Side-chain choices for a minibinder against a bacterial ABM domain

How can a helix grip a surface where greasy side chains, charged groups and bare glycine backbone lie side by side? This site on a bacterial ABM domain-containing protein poses that problem to a 64-residue minibinder. Every structure and effect here is computed, and none comes from a binding measurement.

Target sequence: MWRSDDGPILFRNTMRITDGHLEEFRDAVRRAVEFVEAHGPQLMVDVFVDEERMVAHSYQLYRDSDAIREHWQLSDPYIRGVMEHCAVESFEVHGDPDDDIRAGLRPMAEGGVPLTITGRTVGFARFV

Starting binder: ELTLEEMIEKVRERFMEAPDEDMSEEEYYFNVWLGYIIIQVLKFLARRGDTEGVREFYDKVMER

In silico complex, binder last:
């Protein structure tokens, strides 16, 4: 059971898939997730596509803010590959990211992209 | 007048170029991350047809 900064941080990124790029987006995401599964710091990555709306939701669970920074350093080419086929629509953070992570996200809010950062009250995770 | 593509290229040049010798590795990767976030905001605004918003946001972030 977790409280506040003792627990992991959950990102939910909502992406608008570029018209006509559905297969390219799926391929790019698959490559990114395969890389992250093998080498990345995330405890969980799960990506869902709504083909009718051409929208995807990415859920990423990080142990802490250091893991988020590690992902930023390791995954750059794969992040770039995915971004070629989509644009951010909204970004949600659940947990207590540190000041560096908050500062790195601030331009998103300043530009008018919906951004929320919501602290944990209580939680746990159980994986098989 | 810059196009969206030209604005994106300028952001990459400013935030994602190889680090100066005085820049720490942490500072470099933070700047690269900022570059990605800025590019995503420009695309968001452009997709919504907010031409004035694209220009204002670009000018603000490139001003420092």
């Amino acid at each position: 059971m977790w409280r506040s900064d003792d627990g992991p941080i959950l990102f939910r990124n909502t992406m608008r898939i570029t018209d006509g790029h559905l297969e390219e987006f799926r391929d790019a995401v698959r490559r990114a997730v395969e890389f992250v599964e093998a080498h990345g710091p995330q405890l969980m990555v799960d990506v869902f596509v709504d083909e009718e709306r051409m929208v995807a939701h990415s859920y990423q669970l990080y142990r802490d803010s250091d893991a988020i920074r590690e992902h930023w350093q390791l995954s750059d080419p794969y992040i770039r590959g995915v971004m070629e086929h989509c644009a951010v629509e909204s970004f949600e953070v659940h947990g207590d990211p540190d000041d560096d992570i908050r500062a790195g996200l601030r331009p998103m809010a300043e530009g008018g992209v919906p951004l929320t950062i919501t602290g944990r009250t209580v939680g746990f995770a159980r994986f098989v | 007048e810059l196009t969206l593509e030209e604005m994106i290229e300028k952001v990459r040049e400013r935030f994602m170029e190889a680090p100066d010798e005085d820049m720490s590795e942490e500072e470099y990767y933070f700047n690269v991350w900022l570059g990605y976030i800025i590019i995503q905001v420009l695309k968001f605004l452009a997709r919504r047809g907010d031409t004035e918003g694209v220009r204002e946001f670009y000018d603000k972030v490139m001003e420092r």

Each round makes swaps in the parent, the best binder so far, which is replaced only when a variant improves on it.

Problem 1. In binder helix 2, Ile37 touches target Pro107 and Met108, and Val41 touches target Met108 and Gly111. What does p.Ile37Gln + p.Val41Ile do?

Solution. The modelled interaction gets far weaker, with no reliable placement of the binder. A polar amide may suit this greasy patch poorly, or isoleucine may crowd it.

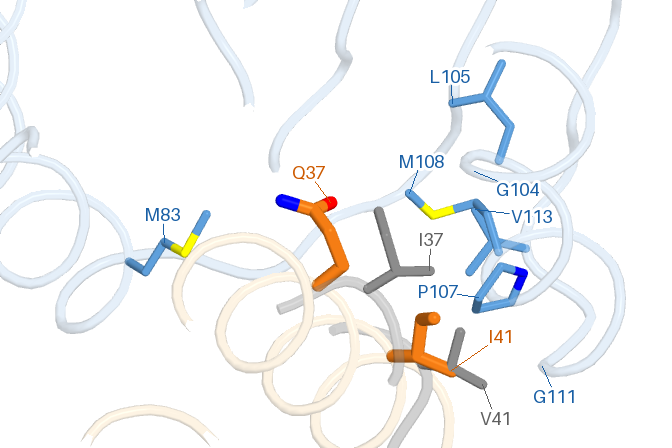
Swaps p.Ile37Gln + p.Val41Ile, old side chains gray and new orange, with target residues including Pro107, Met108 and Gly111 blue. Only one of the repeated predictions is pictured each time, with dashes for its possible hydrogen bonds; the text goes by what most predictions agree on, which may be fewer bonds.

Problem 2. Also in helix 2, Tyr36 hydrogen-bonds to target Asp76 and Arg80 and touches Met83, while binder Leu45 grazes target Gly111. What follows p.Tyr36Gln + p.Leu45Tyr?

Solution. Predicted binding is much weaker, and the pose is uncertain. Glutamine probably cannot replace tyrosine's combined reach and packing, though bulk at 45 may contribute.

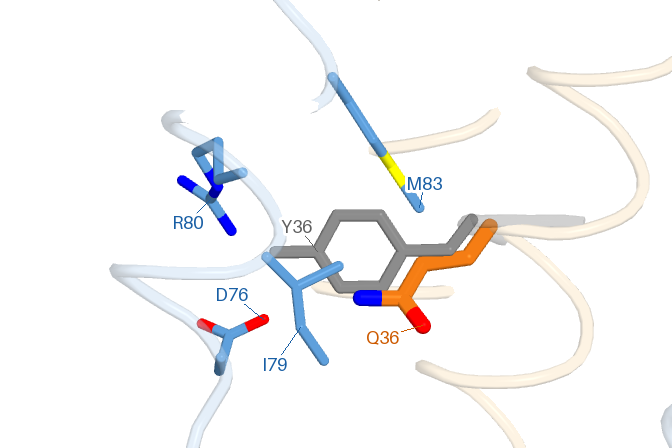
Swap p.Tyr36Gln, overlaid on the parent's pose, near target Asp76, Arg80 and Met83.

Problem 3. Binder Gln40 meets target Met83 and Val88, and Phe57, in binder helix 3, covers target Pro107 and Gly111. How does p.Gln40Phe + p.Phe57Ser fare?

Solution. The modelled interaction weakens sharply, leaving no trustworthy arrangement. A ring may not fit at 40, and serine likely leaves the proline less covered.

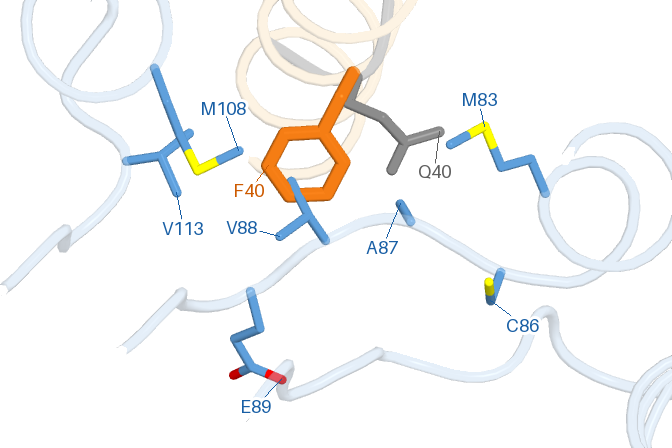
Swap p.Gln40Phe, overlaid on the parent's pose, near target Met83 and Val88.

Problem 4. Binder Phe44 lies against target Glu89 and loop residues Gly112 to Pro114; Lys60, in binder helix 3, has no lasting contact. What about p.Phe44Gln + p.Lys60Ser?

Solution. A far weaker interaction is predicted, without a dependable pose. Losing the ring against the loop is the likelier cause.

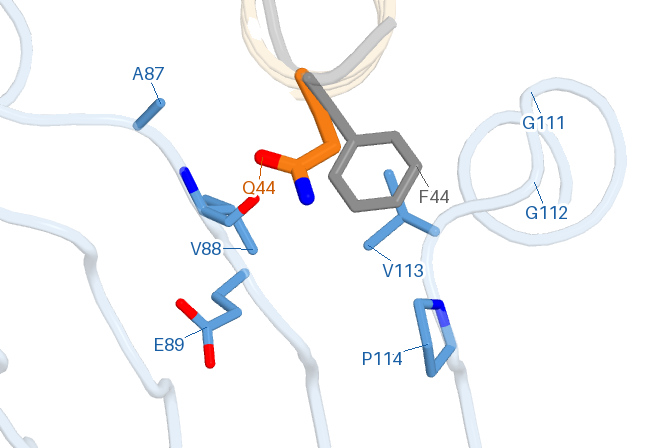
Swap p.Phe44Gln beside target Glu89, Gly112, Val113 and Pro114.

Problem 5. Binder Trp33 touches target Trp72 and hydrogen-bonds to the Gly104 backbone; binder Gln40 meets target Met83 and Val88. What does p.Trp33His + p.Gln40Met change?

Solution. The modelled interaction gets weaker. His33 keeps both neighbours but loses the hydrogen bond, perhaps for lack of reach, and Met40 retains only target Met83.

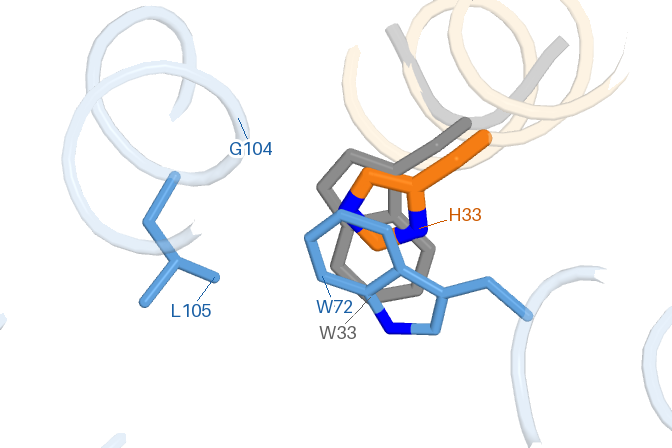
Swap p.Trp33His beside target Trp72 and Gly104.

Problem 6. Binder Phe30 rests on target Ala103 and Gly104, and binder Tyr36 bonds to target Asp76 and Arg80. What comes of p.Phe30Tyr + p.Tyr36Trp?

Solution. Computed binding weakens. Tyr30 keeps only target Gly104, while Trp36 touches target Ile79 and Met83 without hydrogen bonds, suggesting that aromatic character alone is insufficient.

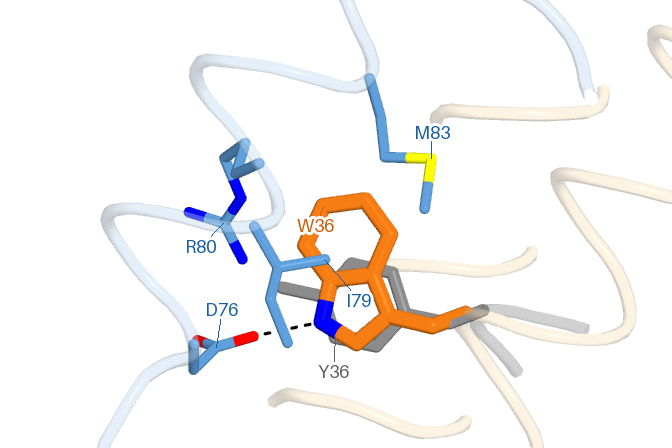
Swap p.Tyr36Trp among target Asp76, Ile79, Arg80 and Met83.

Problem 7. Binder Leu34 contacts target Gly104 and Pro107, and binder Ile38 brushes that proline. What is the effect of p.Leu34Phe + p.Ile38Val?

Solution. The predicted interaction is weaker. Phe34 touches only target Pro107, and Val38 makes no steady contact. A rigid ring may fit here less snugly than leucine.

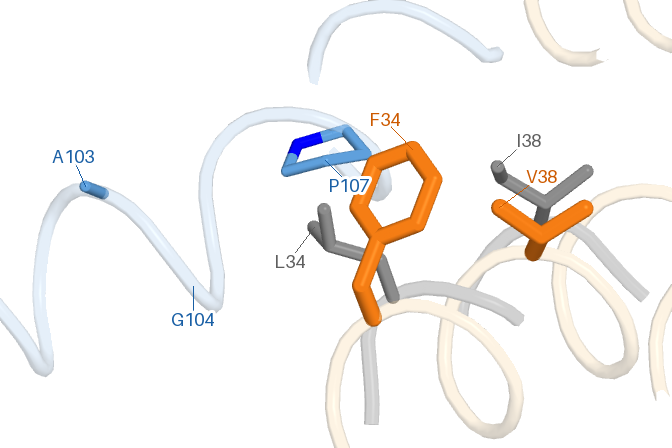
Swaps p.Leu34Phe + p.Ile38Val near target Gly104 and Pro107.

Problem 8. Binder Tyr36 engages target Asp76, Arg80 and Met83; binder Phe57 covers target Pro107 and Gly111. How about p.Tyr36Ile + p.Phe57Val?

Solution. Modelled binding becomes far weaker, and no clear pose emerges. These branched side chains stay greasy but probably miss the rings' breadth and the tyrosine's hydroxyl.

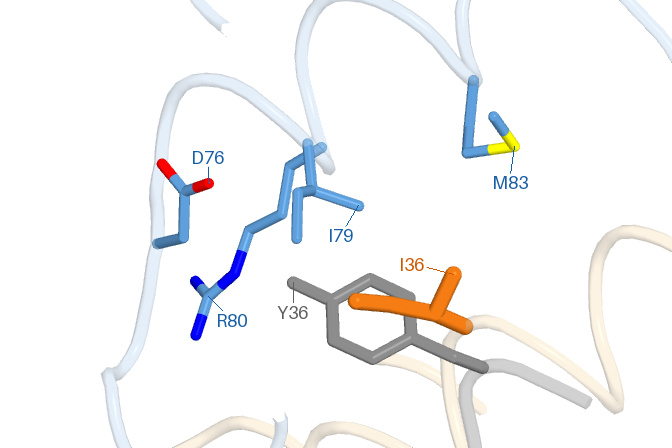
Swap p.Tyr36Ile facing target Asp76, Arg80 and Met83.

Problem 9. Binder Lys43 hydrogen-bonds to the backbone of target Met83 and Cys86; binder Leu45 skims target Gly111. What follows p.Lys43Arg + p.Leu45Ala?

Solution. The modelled interaction weakens. Arg43 touches target Met83 but loses both bonds, Ala45 lacks steady contact, and binder Trp33 loses its backbone bond. A new salt bridge from binder Arg12 to target Asp76 evidently does not compensate. Lysine's compact tip may fit the backbone carbonyls better.

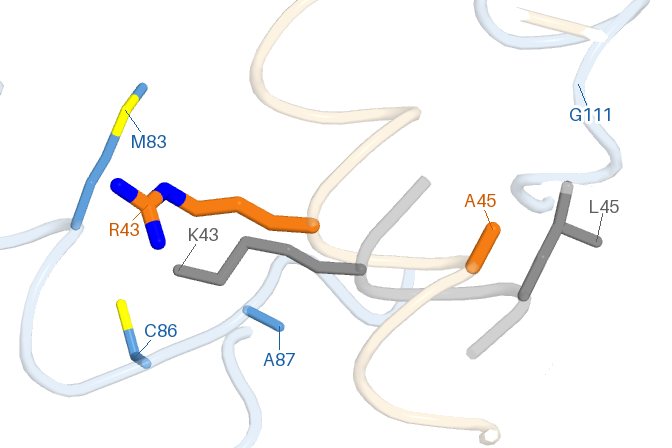
Swaps p.Lys43Arg + p.Leu45Ala with target Met83, Cys86, Ala87 and Gly111.

Problem 10. Binder Val41 sits against target Met108 and Gly111, while binder Lys60 has no regular partner. What does p.Val41Met + p.Lys60His do?

Solution. Much weaker binding is predicted, with the placement unresolved. As in round 1, a larger residue at 41 may lack room, though neither round isolates it.

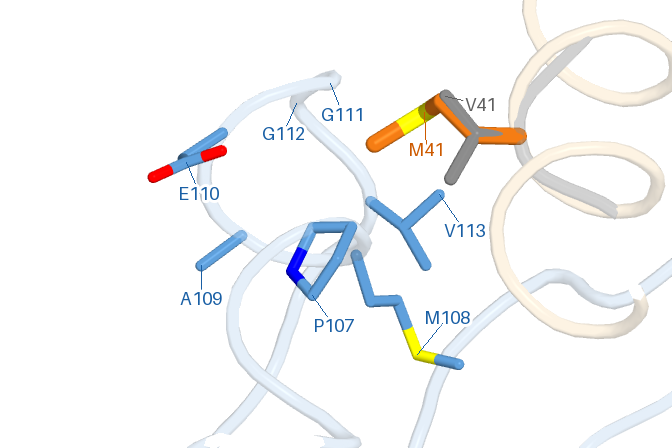
Swap p.Val41Met, overlaid on the parent's pose, near target Met108 and Gly111.

Problem 11. Binder Tyr36 bonds to target Asp76 and Arg80, and binder Ile38 grazes target Pro107. How does p.Tyr36Lys + p.Ile38Val fare?

Solution. The computed interaction gets far weaker and yields no credible pose. Lysine could pair with the aspartate, but it lacks the ring and may repel the arginine.

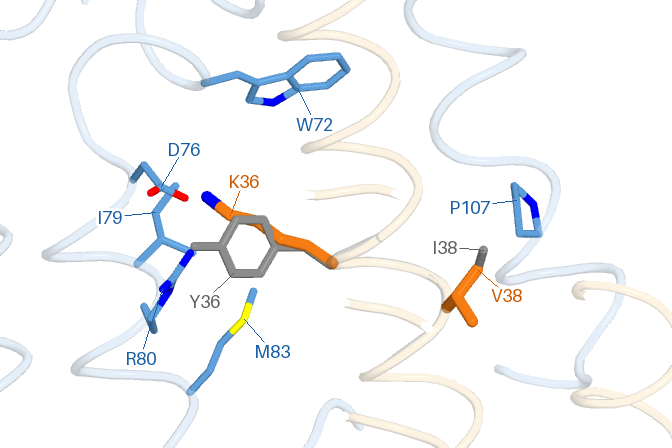
Swaps p.Tyr36Lys + p.Ile38Val, overlaid on the parent's pose, near target Asp76, Arg80 and Pro107.

Problem 12. Binder Ile37 touches target Pro107 and Met108; binder Phe44 lies along target Glu89 and Gly112 to Pro114. What comes of p.Ile37Val + p.Phe44Tyr?

Solution. The modelled interaction gets stronger, and this variant becomes the parent. Val37 keeps both contacts. Tyr44 adds target Val88 and a hydrogen bond to the target's Gly112 backbone. Adding a hydroxyl while keeping the ring plausibly explains the gain, although valine may share the credit.

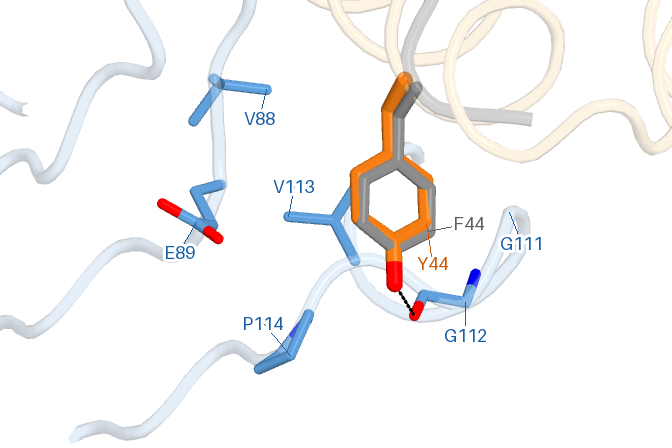
Swap p.Phe44Tyr beside target Val88, Gly112, Val113 and Pro114.

Problem 13. Neither Phe15 in binder helix 1 nor Glu63 in helix 3 steadily touches the target. What about p.Phe15Tyr + p.Glu63Ser?

Solution. Predicted binding strengthens, so both swaps join the parent. Neither new residue makes steady contact, though binder Ile38 now settles against target Pro107. The effect may be indirect; the contacts do not clearly explain it.

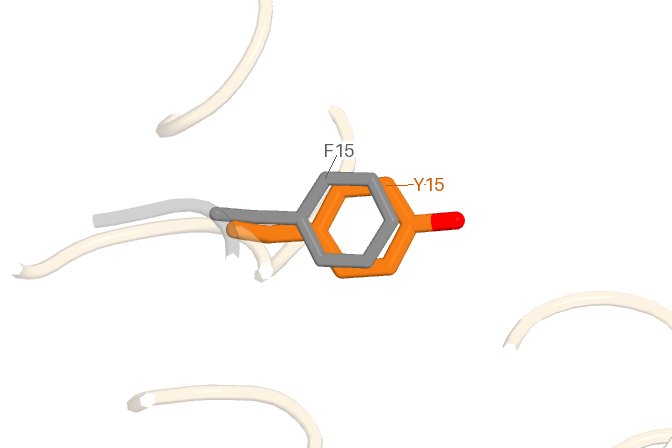
Swap p.Phe15Tyr, with no target residue close enough to draw.

Problem 14. Binder Arg14, in helix 1, and Glu17, in a loop, lack stable target contacts. What follows p.Arg14Lys + p.Glu17Asp?

Solution. The modelled interaction is about the same, and the parent stays. Both swaps preserve charge and remain outside the interface, which probably explains it.

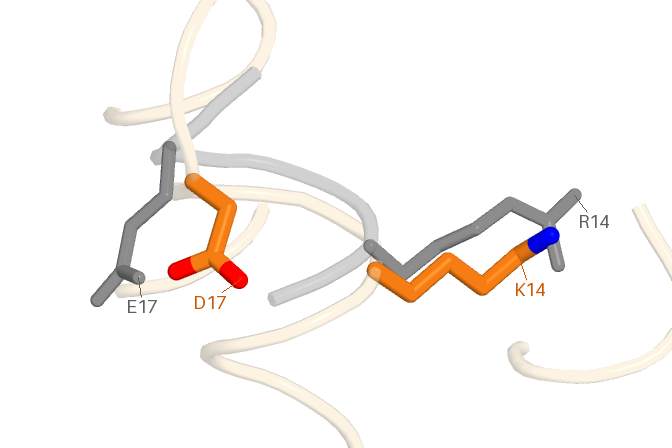
Swaps p.Arg14Lys + p.Glu17Asp, with no target residue nearby.

Problem 15. Glu9 and Arg14 in binder helix 1 have no steady target partners. What does p.Glu9Arg + p.Arg14Lys do?

Solution. Computed binding holds roughly level, so neither swap is kept. Neither residue gains a contact, and even charge reversal seems tolerated here.

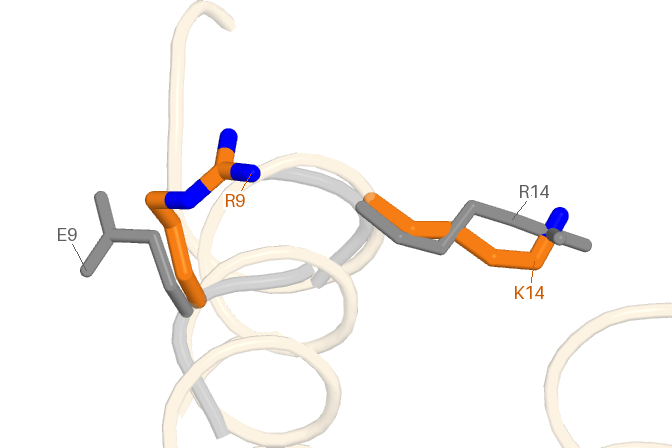
Swaps p.Glu9Arg + p.Arg14Lys, with no target residue in drawing range.

Problem 16. In this parent, Phe30 touches target Trp72, Ala103 and Gly104, and binder Lys60 brushes target Glu110. How about p.Phe30Val + p.Lys60Arg?

Solution. The modelled interaction gets weaker. Arg60 gains a hydrogen bond to the target's Glu110 backbone, but Val30 loses the ring's contacts, which likely matters more.

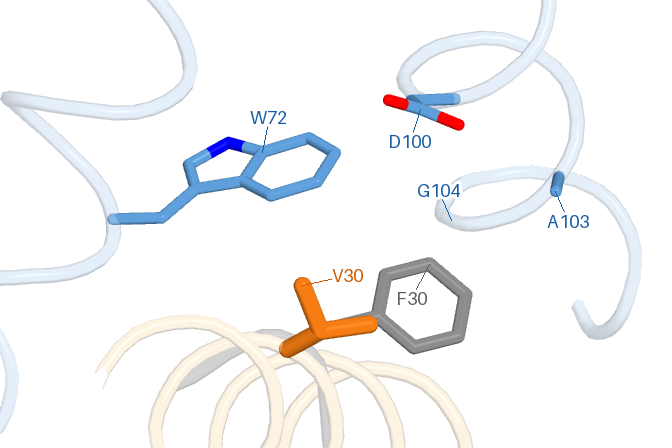
Swap p.Phe30Val near target Trp72, Ala103 and Gly104.

Problem 17. Binder Leu34 meets target Gly104 and Pro107; the binder's terminal Arg64 forms a salt bridge with target Glu110. What results from p.Leu34Met + p.Arg64Asp?

Solution. Weaker binding is predicted. Met34 keeps both contacts, but Asp64 loses the bridge. Binder Lys60 takes it over, while binder Ile38 and Val41 shed some packing. An acid near the glutamate may be responsible.

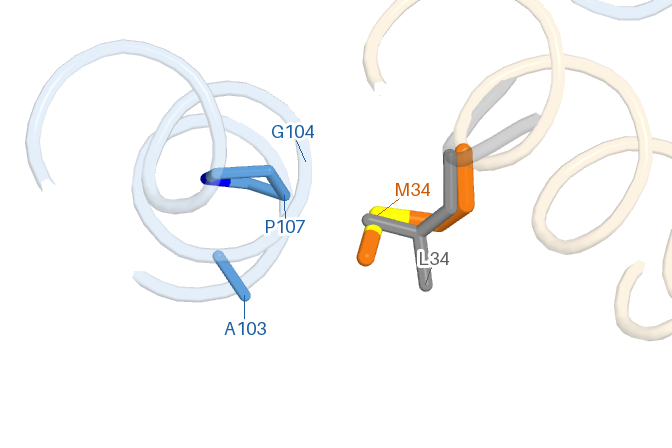
Swap p.Leu34Met beside target Gly104 and Pro107.

Problem 18. Binder Phe30 contacts target Trp72, Ala103 and Gly104; binder Arg47 lies against the like-charged target Arg16. What does p.Phe30Tyr + p.Arg47Tyr change?

Solution. The computed interaction weakens. Tyr47 removes the like-charge pairing and touches target Arg16 and Ala87, but Tyr30 shifts to target Asp100 and binder Trp33 loses its backbone bond. Together with round 6, this suggests a hydroxyl is unwelcome at 30.

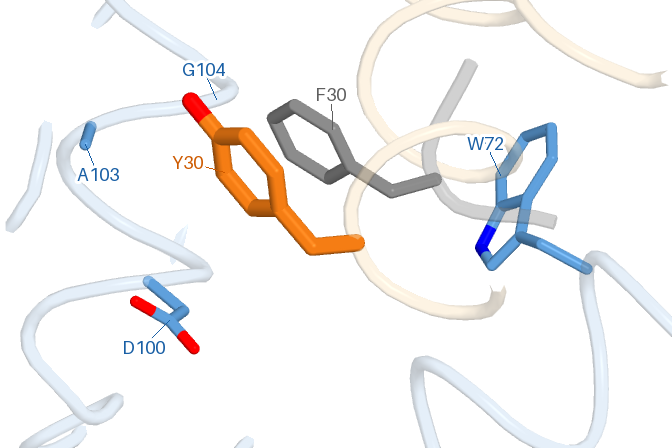
Swap p.Phe30Tyr among target Trp72, Asp100, Ala103 and Gly104.

Problem 19. Binder Leu34 touches target Gly104 and Pro107; binder Phe57 covers target Pro107, Glu110 and Gly111. What follows p.Leu34Ile + p.Phe57Asp?

Solution. The modelled interaction gets far weaker. Ile34 keeps its partners, but Asp57 only grazes target Gly111, and binder Tyr44 loses its hydrogen bond. Aspartate probably removes nonpolar cover and may repel target Glu110.

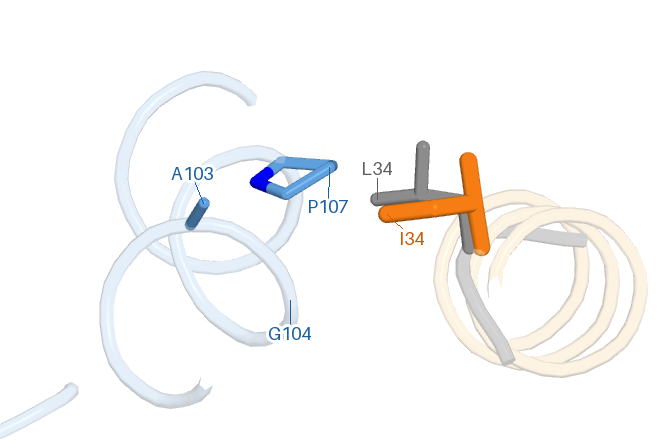
Swap p.Leu34Ile near target Gly104 and Pro107.

The best design carries p.Phe15Tyr + p.Ile37Val + p.Phe44Tyr + p.Glu63Ser. Its interface is confidently predicted, and its modelled interaction is far stronger than the starting binder's.

Final binder: ELTLEEMIEKVRERYMEAPDEDMSEEEYYFNVWLGYVIIQVLKYLARRGDTEGVREFYDKVMSR

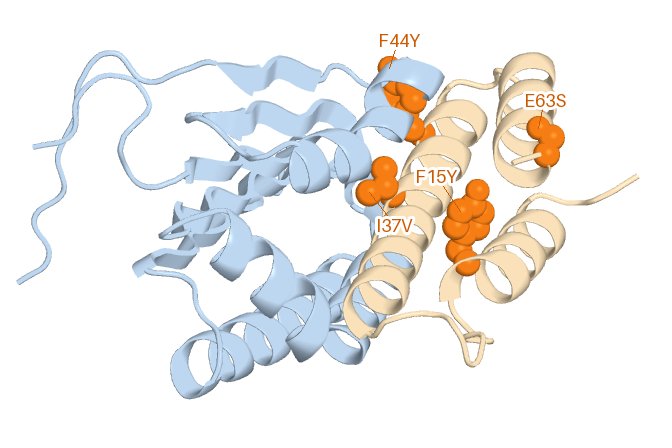
The whole final complex, target pale blue and binder pale orange, with side chains that differ from the start as orange spheres.

The predictions favor an interface carried by binder helix 2, with Phe57 supporting it from helix 3. Along the target stretch from Gly104 to Gly111, they favor nonpolar binder residues: phenylalanine at 30 and 57, leucine at 34 and compact valines at 37 and 41. They also favor hydrogen bonds to the target's backbone from binder Trp33, Tyr36, Gln40, Lys43 and Tyr44, and a positive partner for target Glu110.

Because swaps come in pairs, single-position lessons remain inferences. Still, the predictions argue against removing rings at binder positions 30, 44 or 57, replacing Trp33, Tyr36 or Lys43, enlarging 41, adding a hydroxyl at 30, or placing acids near target Glu110.